# Designing a minibinder against a cyanobacterial S23 ribosomal protein

The binder covers a mostly helical surface of the S23 ribosomal protein from Cyanophyceae, where exposed leucines and valines lie among glutamates and arginines and a short loop connects the helices. The 93-residue minibinder meets this surface mainly with its helices 1 and 3. All structures and binding effects described here are computed, and none is measured in a laboratory.

Target: MSQFLTRKQRYIIDQLPIRLGGIAANLARVNSFGKNPKNSKLVASLLRESAWFIEWSAPDTSLEFALELVEIQRQIVRWLADWSRIWNDELEREIVLAKSQNWSESLLIRSGLLEP

Starting design: DSDFEEESAQFGPLDKLLEEFERLMAANGGSGGDSDEEELERAKEELKEYAKITDVDIDEVETLAEAIKAAEKVIRKLLKKYLIIMRKLRRKV

The two are predicted to dock like this:
């Protein structure tokens, strides 16, 4: 089978609602796993993967939605550029978790996965 | 960190262009009768420099519907450039 597909190639095989659901799932996991301060590397990797998924999905969404996704990506990259400080500050860490959860919920609603 | 803000600032006009796109969509929805020609001219003036950067032809745009399509094309091309910049920034992180 397709054992040699890149991560991008595997991701874009899925239809857009499923792709957006993958972003939402990663962002929900940021909130849940991030409650344990020892999960810094895992949380960073979830954020990094979310930023990749946004790049690979945003062009296929409406203009308004694409710009919202890019703003999420921009914030993620800003956090990752200063990750040690962000993660080691309880207030900043709580902001990462709360925003990620809010984005996850918004993306699920907008994805169409919850619609019949 | 300062590199991120400098690269991000390149695309600050994207918000302005989205506002113009939304204004055009509202005008095309019939809310702006006699102002359609004024909206079209303003839209073409706002799009002018970005249309050149993205190689989108706006000289033949004569209706609000055509202006909407041109604005969308310009915004999507700028979005693509922005995503490339963000990819480069992620590789530095």
């Amino acid at each position: 089978m397709s054992q040699f597909l890149t991560r991008k190639q595997r991701y874009i095989i899925d239809q857009l609602p499923i792709r957006l659901g993958g972003i939402a799932a990663n962002l929900a996991r940021v909130n849940s796993f991030g409650k344990n301060p020892k999960n810094s590397k895992l949380v960073a990797s979830l954020l990094r993967e979310s930023a990749w998924f946004i790049e690979w999905s945003a062009p296929d969404t409406s203009l308004e939605f694409a710009l919202e996704l890019v703003e999420i990506q921009r914030q993620i990259v800003r956090w990752l550029a200063d990750w040690s400080r962000i993660w080691n500050d309880e207030l900043e860490r709580e902001i990462v978790l709360a925003k990620s959860q809010n984005w996850s919920e918004s993306l699920l609603i907008r994805s169409g996965l919850l619609e019949p | 960190d300062s590199d991120f803000e400098e690269e991000s600032a390149q695309f600050g006009p994207l918000d302005k262009l989205l506002e113009e796109f939304e204004r055009l969509m509202a005008a095309n929805g019939g809310s702006g009768g006699d102002s359609d020609e004024e909206e079209l001219e303003r839209a073409k003036e706002e799009l002018k420099e970005y249309a050149k950067i993205t190689d989108v032809d706006i000289d033949e745009v004569e209706t609000l519907a055509e202006a909407i399509k041109a604005a969308e094309k310009v915004i999507r091309k700028l979005l693509k450039k922005y995503l490339i910049i963000m990819r480069k920034l992620r590789r530095k992180v």

Each design makes one replacement in the template, the best binder so far, and is compared with it.

## 1. L83F

Binder L83, on helix 3, rests against target P59. With phenylalanine here, predicted binding is unchanged. The ring reaches target E55, A58, V70 and Q73 instead, while neighboring contacts shift, so the larger side chain seems to trade one fit for another. The template keeps leucine.

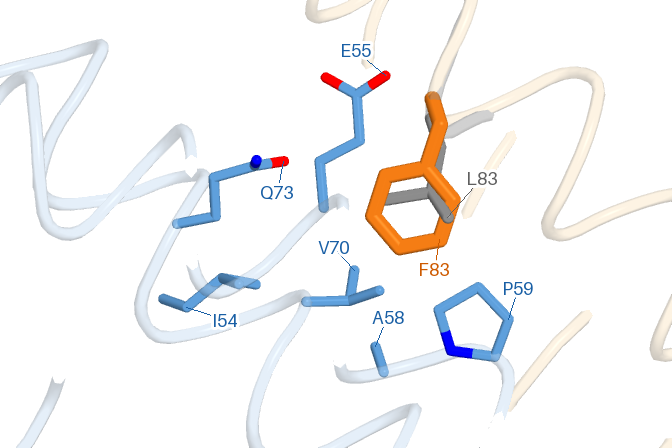
L83F near target E55, A58, P59, V70 and Q73, with the old side chain gray, the new one orange and target residues blue. Each close-up shows one of several predicted models, with close polar atoms joined by dashes; the text counts only contacts that most of the models share.

## 2. R87E

Binder R87, one turn further along, lies against target W52 and forms a salt bridge with E55. The glutamate design ranks far worse and is dropped. No reliable bound arrangement emerges, probably because an attraction to E55 becomes a repulsion.

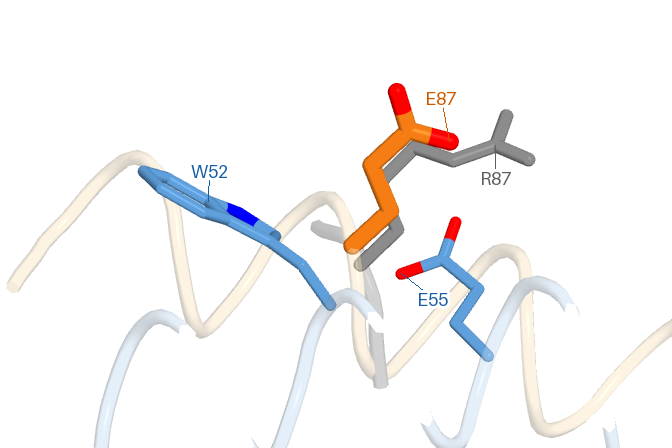
R87E with target W52 and E55.

## 3. R90E

Binder R90, also on helix 3, pairs with the same target E55 and touches A51, W52 and V77. Predicted binding is sharply reduced by glutamate, and the binder's placement becomes uncertain. The likely cost is twofold: like charges meet, and a shorter side chain covers less nonpolar surface. Arginine stays.

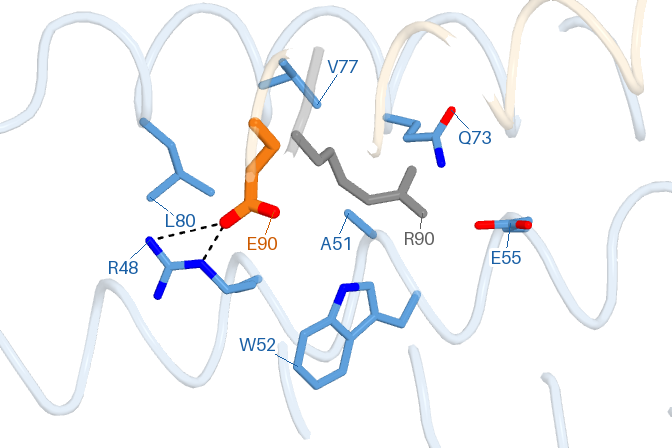
R90E among target A51, W52, E55 and V77.

## 4. R76M

On helix 3, binder R76 hydrogen-bonds to the backbone of target P59 and T61 and leans on L63. Methionine ranks far worse, with no dependable model of the complex, and is set aside. It is long and flexible like arginine, but its side chain cannot donate hydrogen bonds, which may explain the loss.

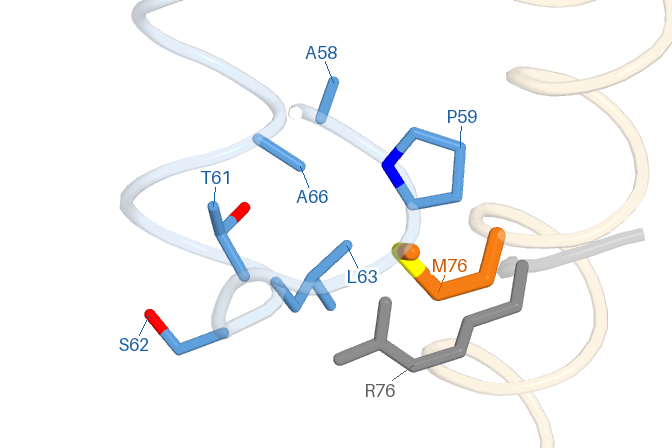
R76M beside target P59, T61 and L63.

## 5. E72R

Binder E72, a turn earlier on helix 3, touches target L63. Reversing its charge greatly reduces predicted binding, so the template stands. The binder finds no convincing position. E72 has no salt bridge with the target to lose, but arginine might crowd the site or disturb nearby binder R76.

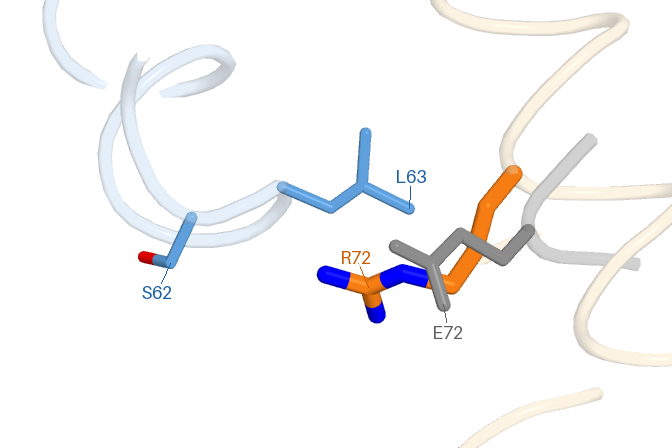
E72R with target S62 and L63.

## 6. E72I

The same glutamate beside target L63 now becomes isoleucine. This design also ranks far worse, lacks a trustworthy bound structure and is discarded. A nonpolar neighbor should suit a leucine, so the contacts do not explain the result; the branched shape may fit poorly.

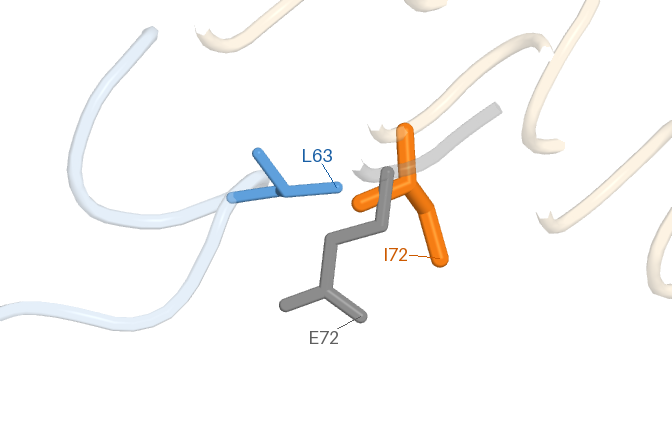
E72I next to target L63.

## 7. E22Q

Binder E22, on helix 1, has no lasting contact with the target. With glutamine, the design ranks better and becomes the template. Q22 only grazes target E64, so the benefit plausibly comes from removing a negative charge near an acidic residue.

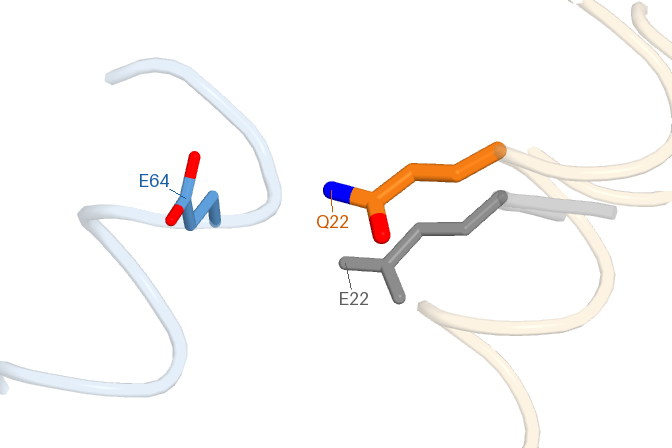
E22Q and target E64.

## 8. D15K

Binder D15, on helix 1, just brushes target L67, and in the starting design it sits close to the like charge of E71. Lysine strongly improves predicted binding and joins Q22 in the template.

K15 lays its hydrocarbon stem against L67 and forms a salt bridge with E71, probably turning repulsion into attraction. Contacts also rearrange nearby: binder E7 gains a salt bridge with target R74, binder E5 loses those with R74 and R78, and binder F4 exchanges R74 for A81.

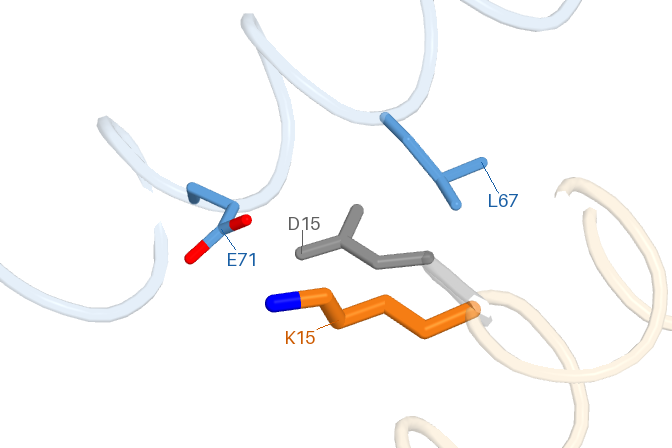
D15K with target L67 and E71.

## 9. F21Y

Binder F21, on helix 1, is one of several side chains around target L63. Tyrosine ranks about the same and is not adopted. Its ring keeps the L63 contact, and the added hydroxyl appears to contribute little.

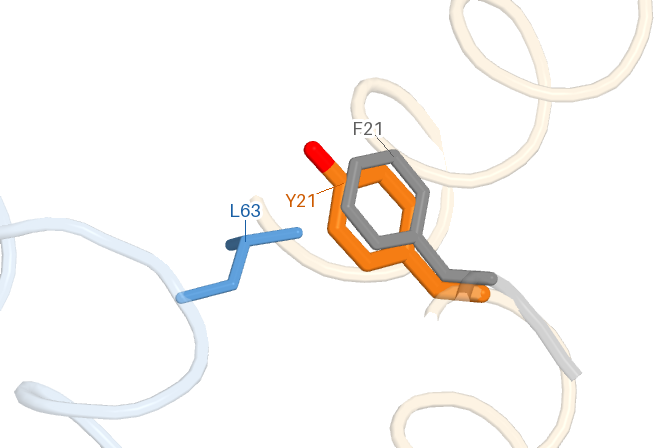
F21Y against target L63.

## 10. L83F

Binder L83, still against target P59, becomes phenylalanine again, now alongside K15 and Q22. Predicted binding is again unchanged. The ring touches target E55, A58, P59 and V70, and binder F11 picks up L67. Evidently there is room for a ring but little reward, and leucine remains.

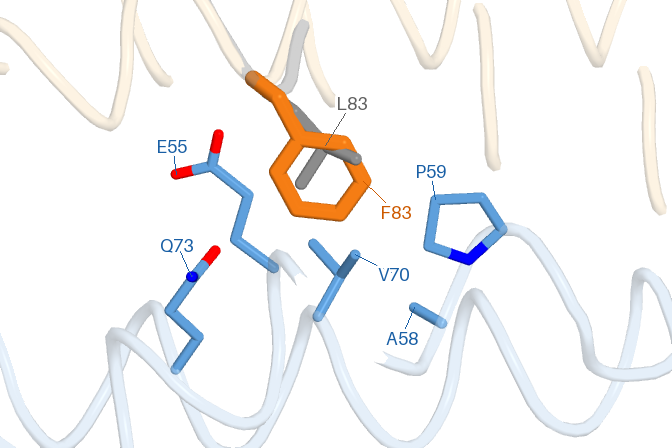
L83F among target E55, A58, P59 and V70.

## 11. L14M

Binder L14, on helix 1, sits against target L67. Methionine leaves the ranking essentially level and is not kept. M14 makes only a glancing contact with L67, while binder V93 gains target V77. Binder K15 and L18 also cover L67, which may make looser packing tolerable.

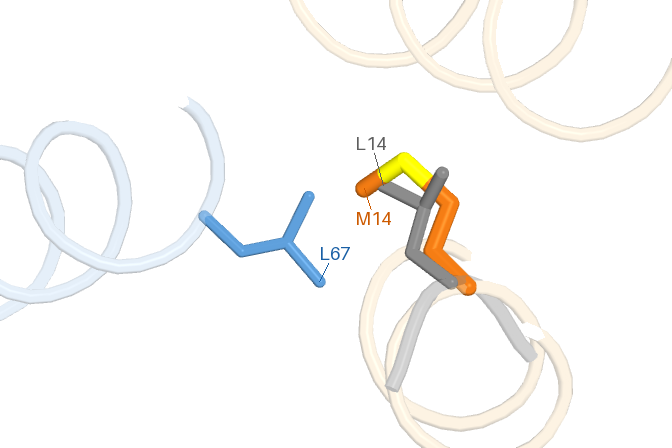
L14M beside target L67.

## 12. V93L

Binder V93, the last residue, lies just beyond helix 3 and touches target L80 and A81. Predicted binding holds steady with leucine. It meets the same two residues, suggesting that extra length adds little at this edge. Valine stays.

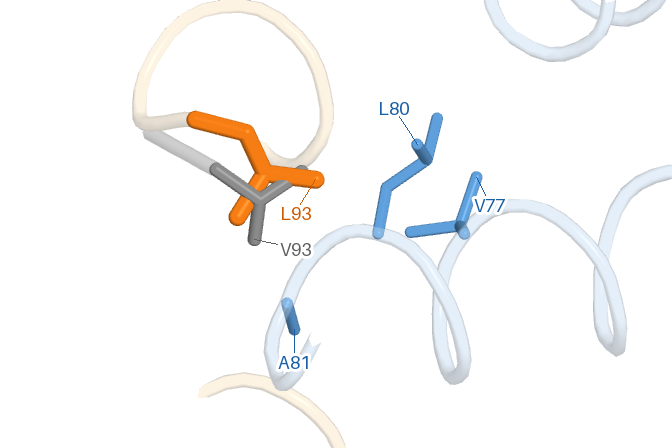
V93L with target V77, L80 and A81.

## 13. E72A

Binder E72, next to target L63, is shortened to alanine. The design ranks about the same, and the template keeps glutamate. A72 scarcely reaches L63, and binder F11 gains target L67. The negative charge therefore looks dispensable. Arginine and isoleucine more likely suffer from their own bulk or shape, although they were tested on an earlier template.

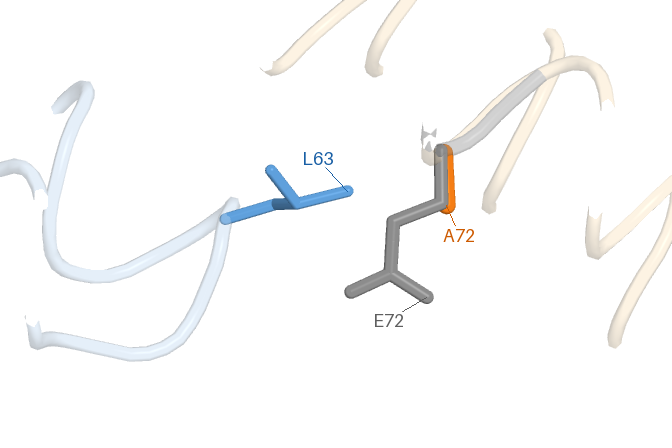
E72A near target L63.

## 14. R76A

Alanine replaces binder R76, which bonds to the backbone of target P59 and T61 and touches L63. Predicted binding is greatly reduced, and arginine is retained. A76 only skims L63; binder L18 and F21 lose L63, and binder L89 loses target V77. Since methionine also ranks far worse, the hydrogen bonds probably help hold both binder helices in place.

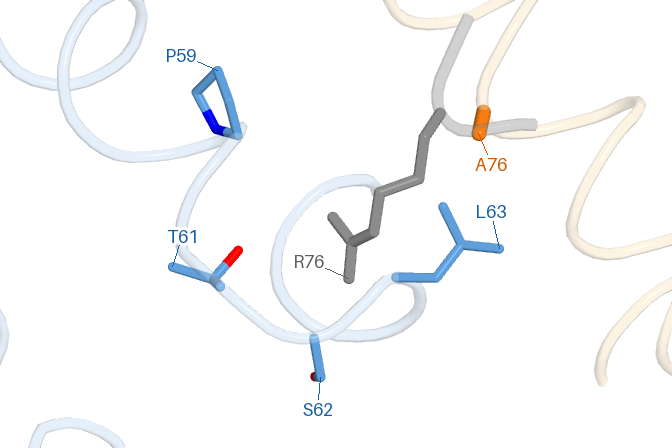
R76A with target P59, T61 and L63.

## 15. F4P

Binder F4, early in helix 1, covers target V77, R78 and A81. Proline ranks level with the template and is not carried forward. P4 makes no persistent target contact, binder E7 and S8 lose their bonds to R78, and E7 no longer lies against R74. Binder F11 gains target L67. With so much lost at no clear cost, this end of the helix seems to matter little.

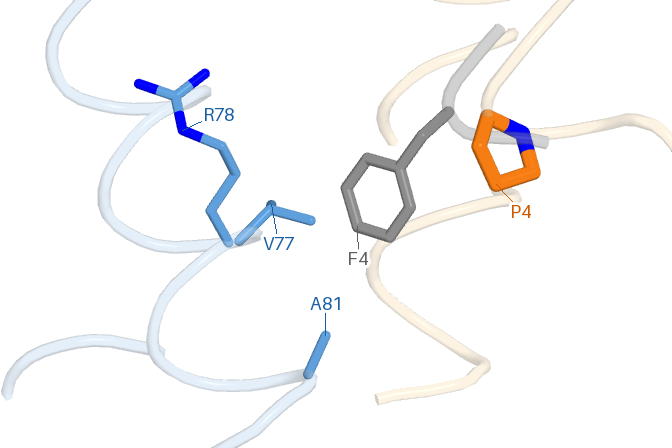
F4P near target V77, R78 and A81.

## 16. L89V

Binder L89, late in helix 3, contacts target V77. Shortening it to valine leaves predicted binding unchanged, so leucine remains. V89 still reaches V77, as binder V93 now does, and the smaller nonpolar group appears sufficient.

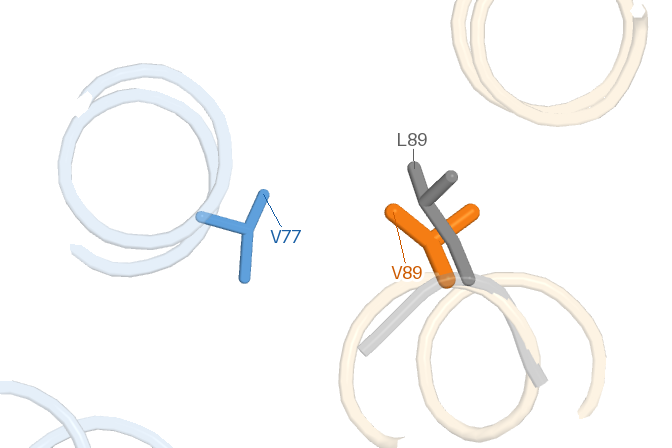
L89V against target V77.

## 17. F21M

Binder F21, against target L63 on helix 1, becomes methionine. The ranking hardly moves, and the template is kept. M21 preserves the contact. Taken with tyrosine, this suggests that a sizable, mostly nonpolar side chain serves here, aromatic or not.

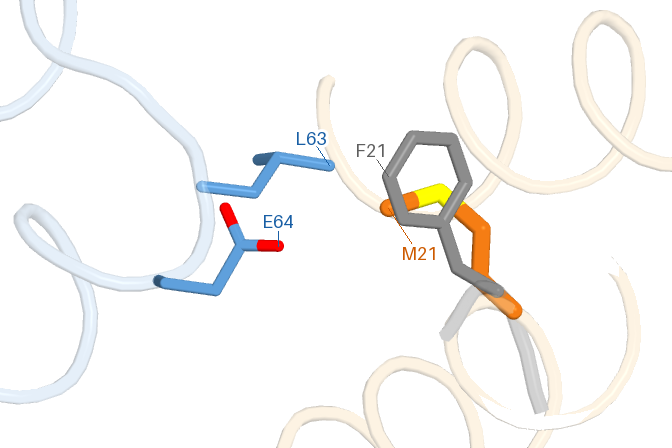
F21M with target L63 and E64.

## What the target wants from a binder

The best design is design 8, carrying D15K+E22Q. It ranks far better than the start, and its interface is predicted with confidence.

Final design: DSDFEEESAQFGPLKKLLEEFQRLMAANGGSGGDSDEEELERAKEELKEYAKITDVDIDEVETLAEAIKAAEKVIRKLLKKYLIIMRKLRRKV

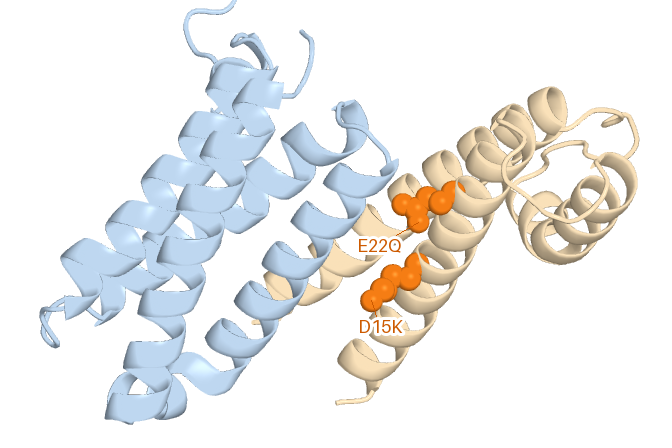
The final complex, with the target pale blue, the binder pale orange and the side chains that differ from the start shown as orange spheres.

The predictions favor charges matched to the target's glutamates: lysine at binder 15 for E71, arginines at binder 87 and 90 for E55, and neutral glutamine at binder 22 near E64. Acidic side chains rank worse at all four positions. They also favor arginine at binder 76, where it donates hydrogen bonds to the backbone of target P59 and T61; neither methionine nor alanine substitutes.

Nonpolar contacts fill out the modelled interface. Binder L18, F21 and I75 surround target L63, binder L14 and L18 cover L67, and binder F11, Y82 and M86 spread over the stretch from V70 to V77. Of these, only L14 and F21 were varied. They tolerate other largely nonpolar side chains without predicted gain, as do binder 83, 89 and 93, and position 4 even accepts proline. At binder 72, the predictions favor glutamate or alanine and argue against arginine or isoleucine.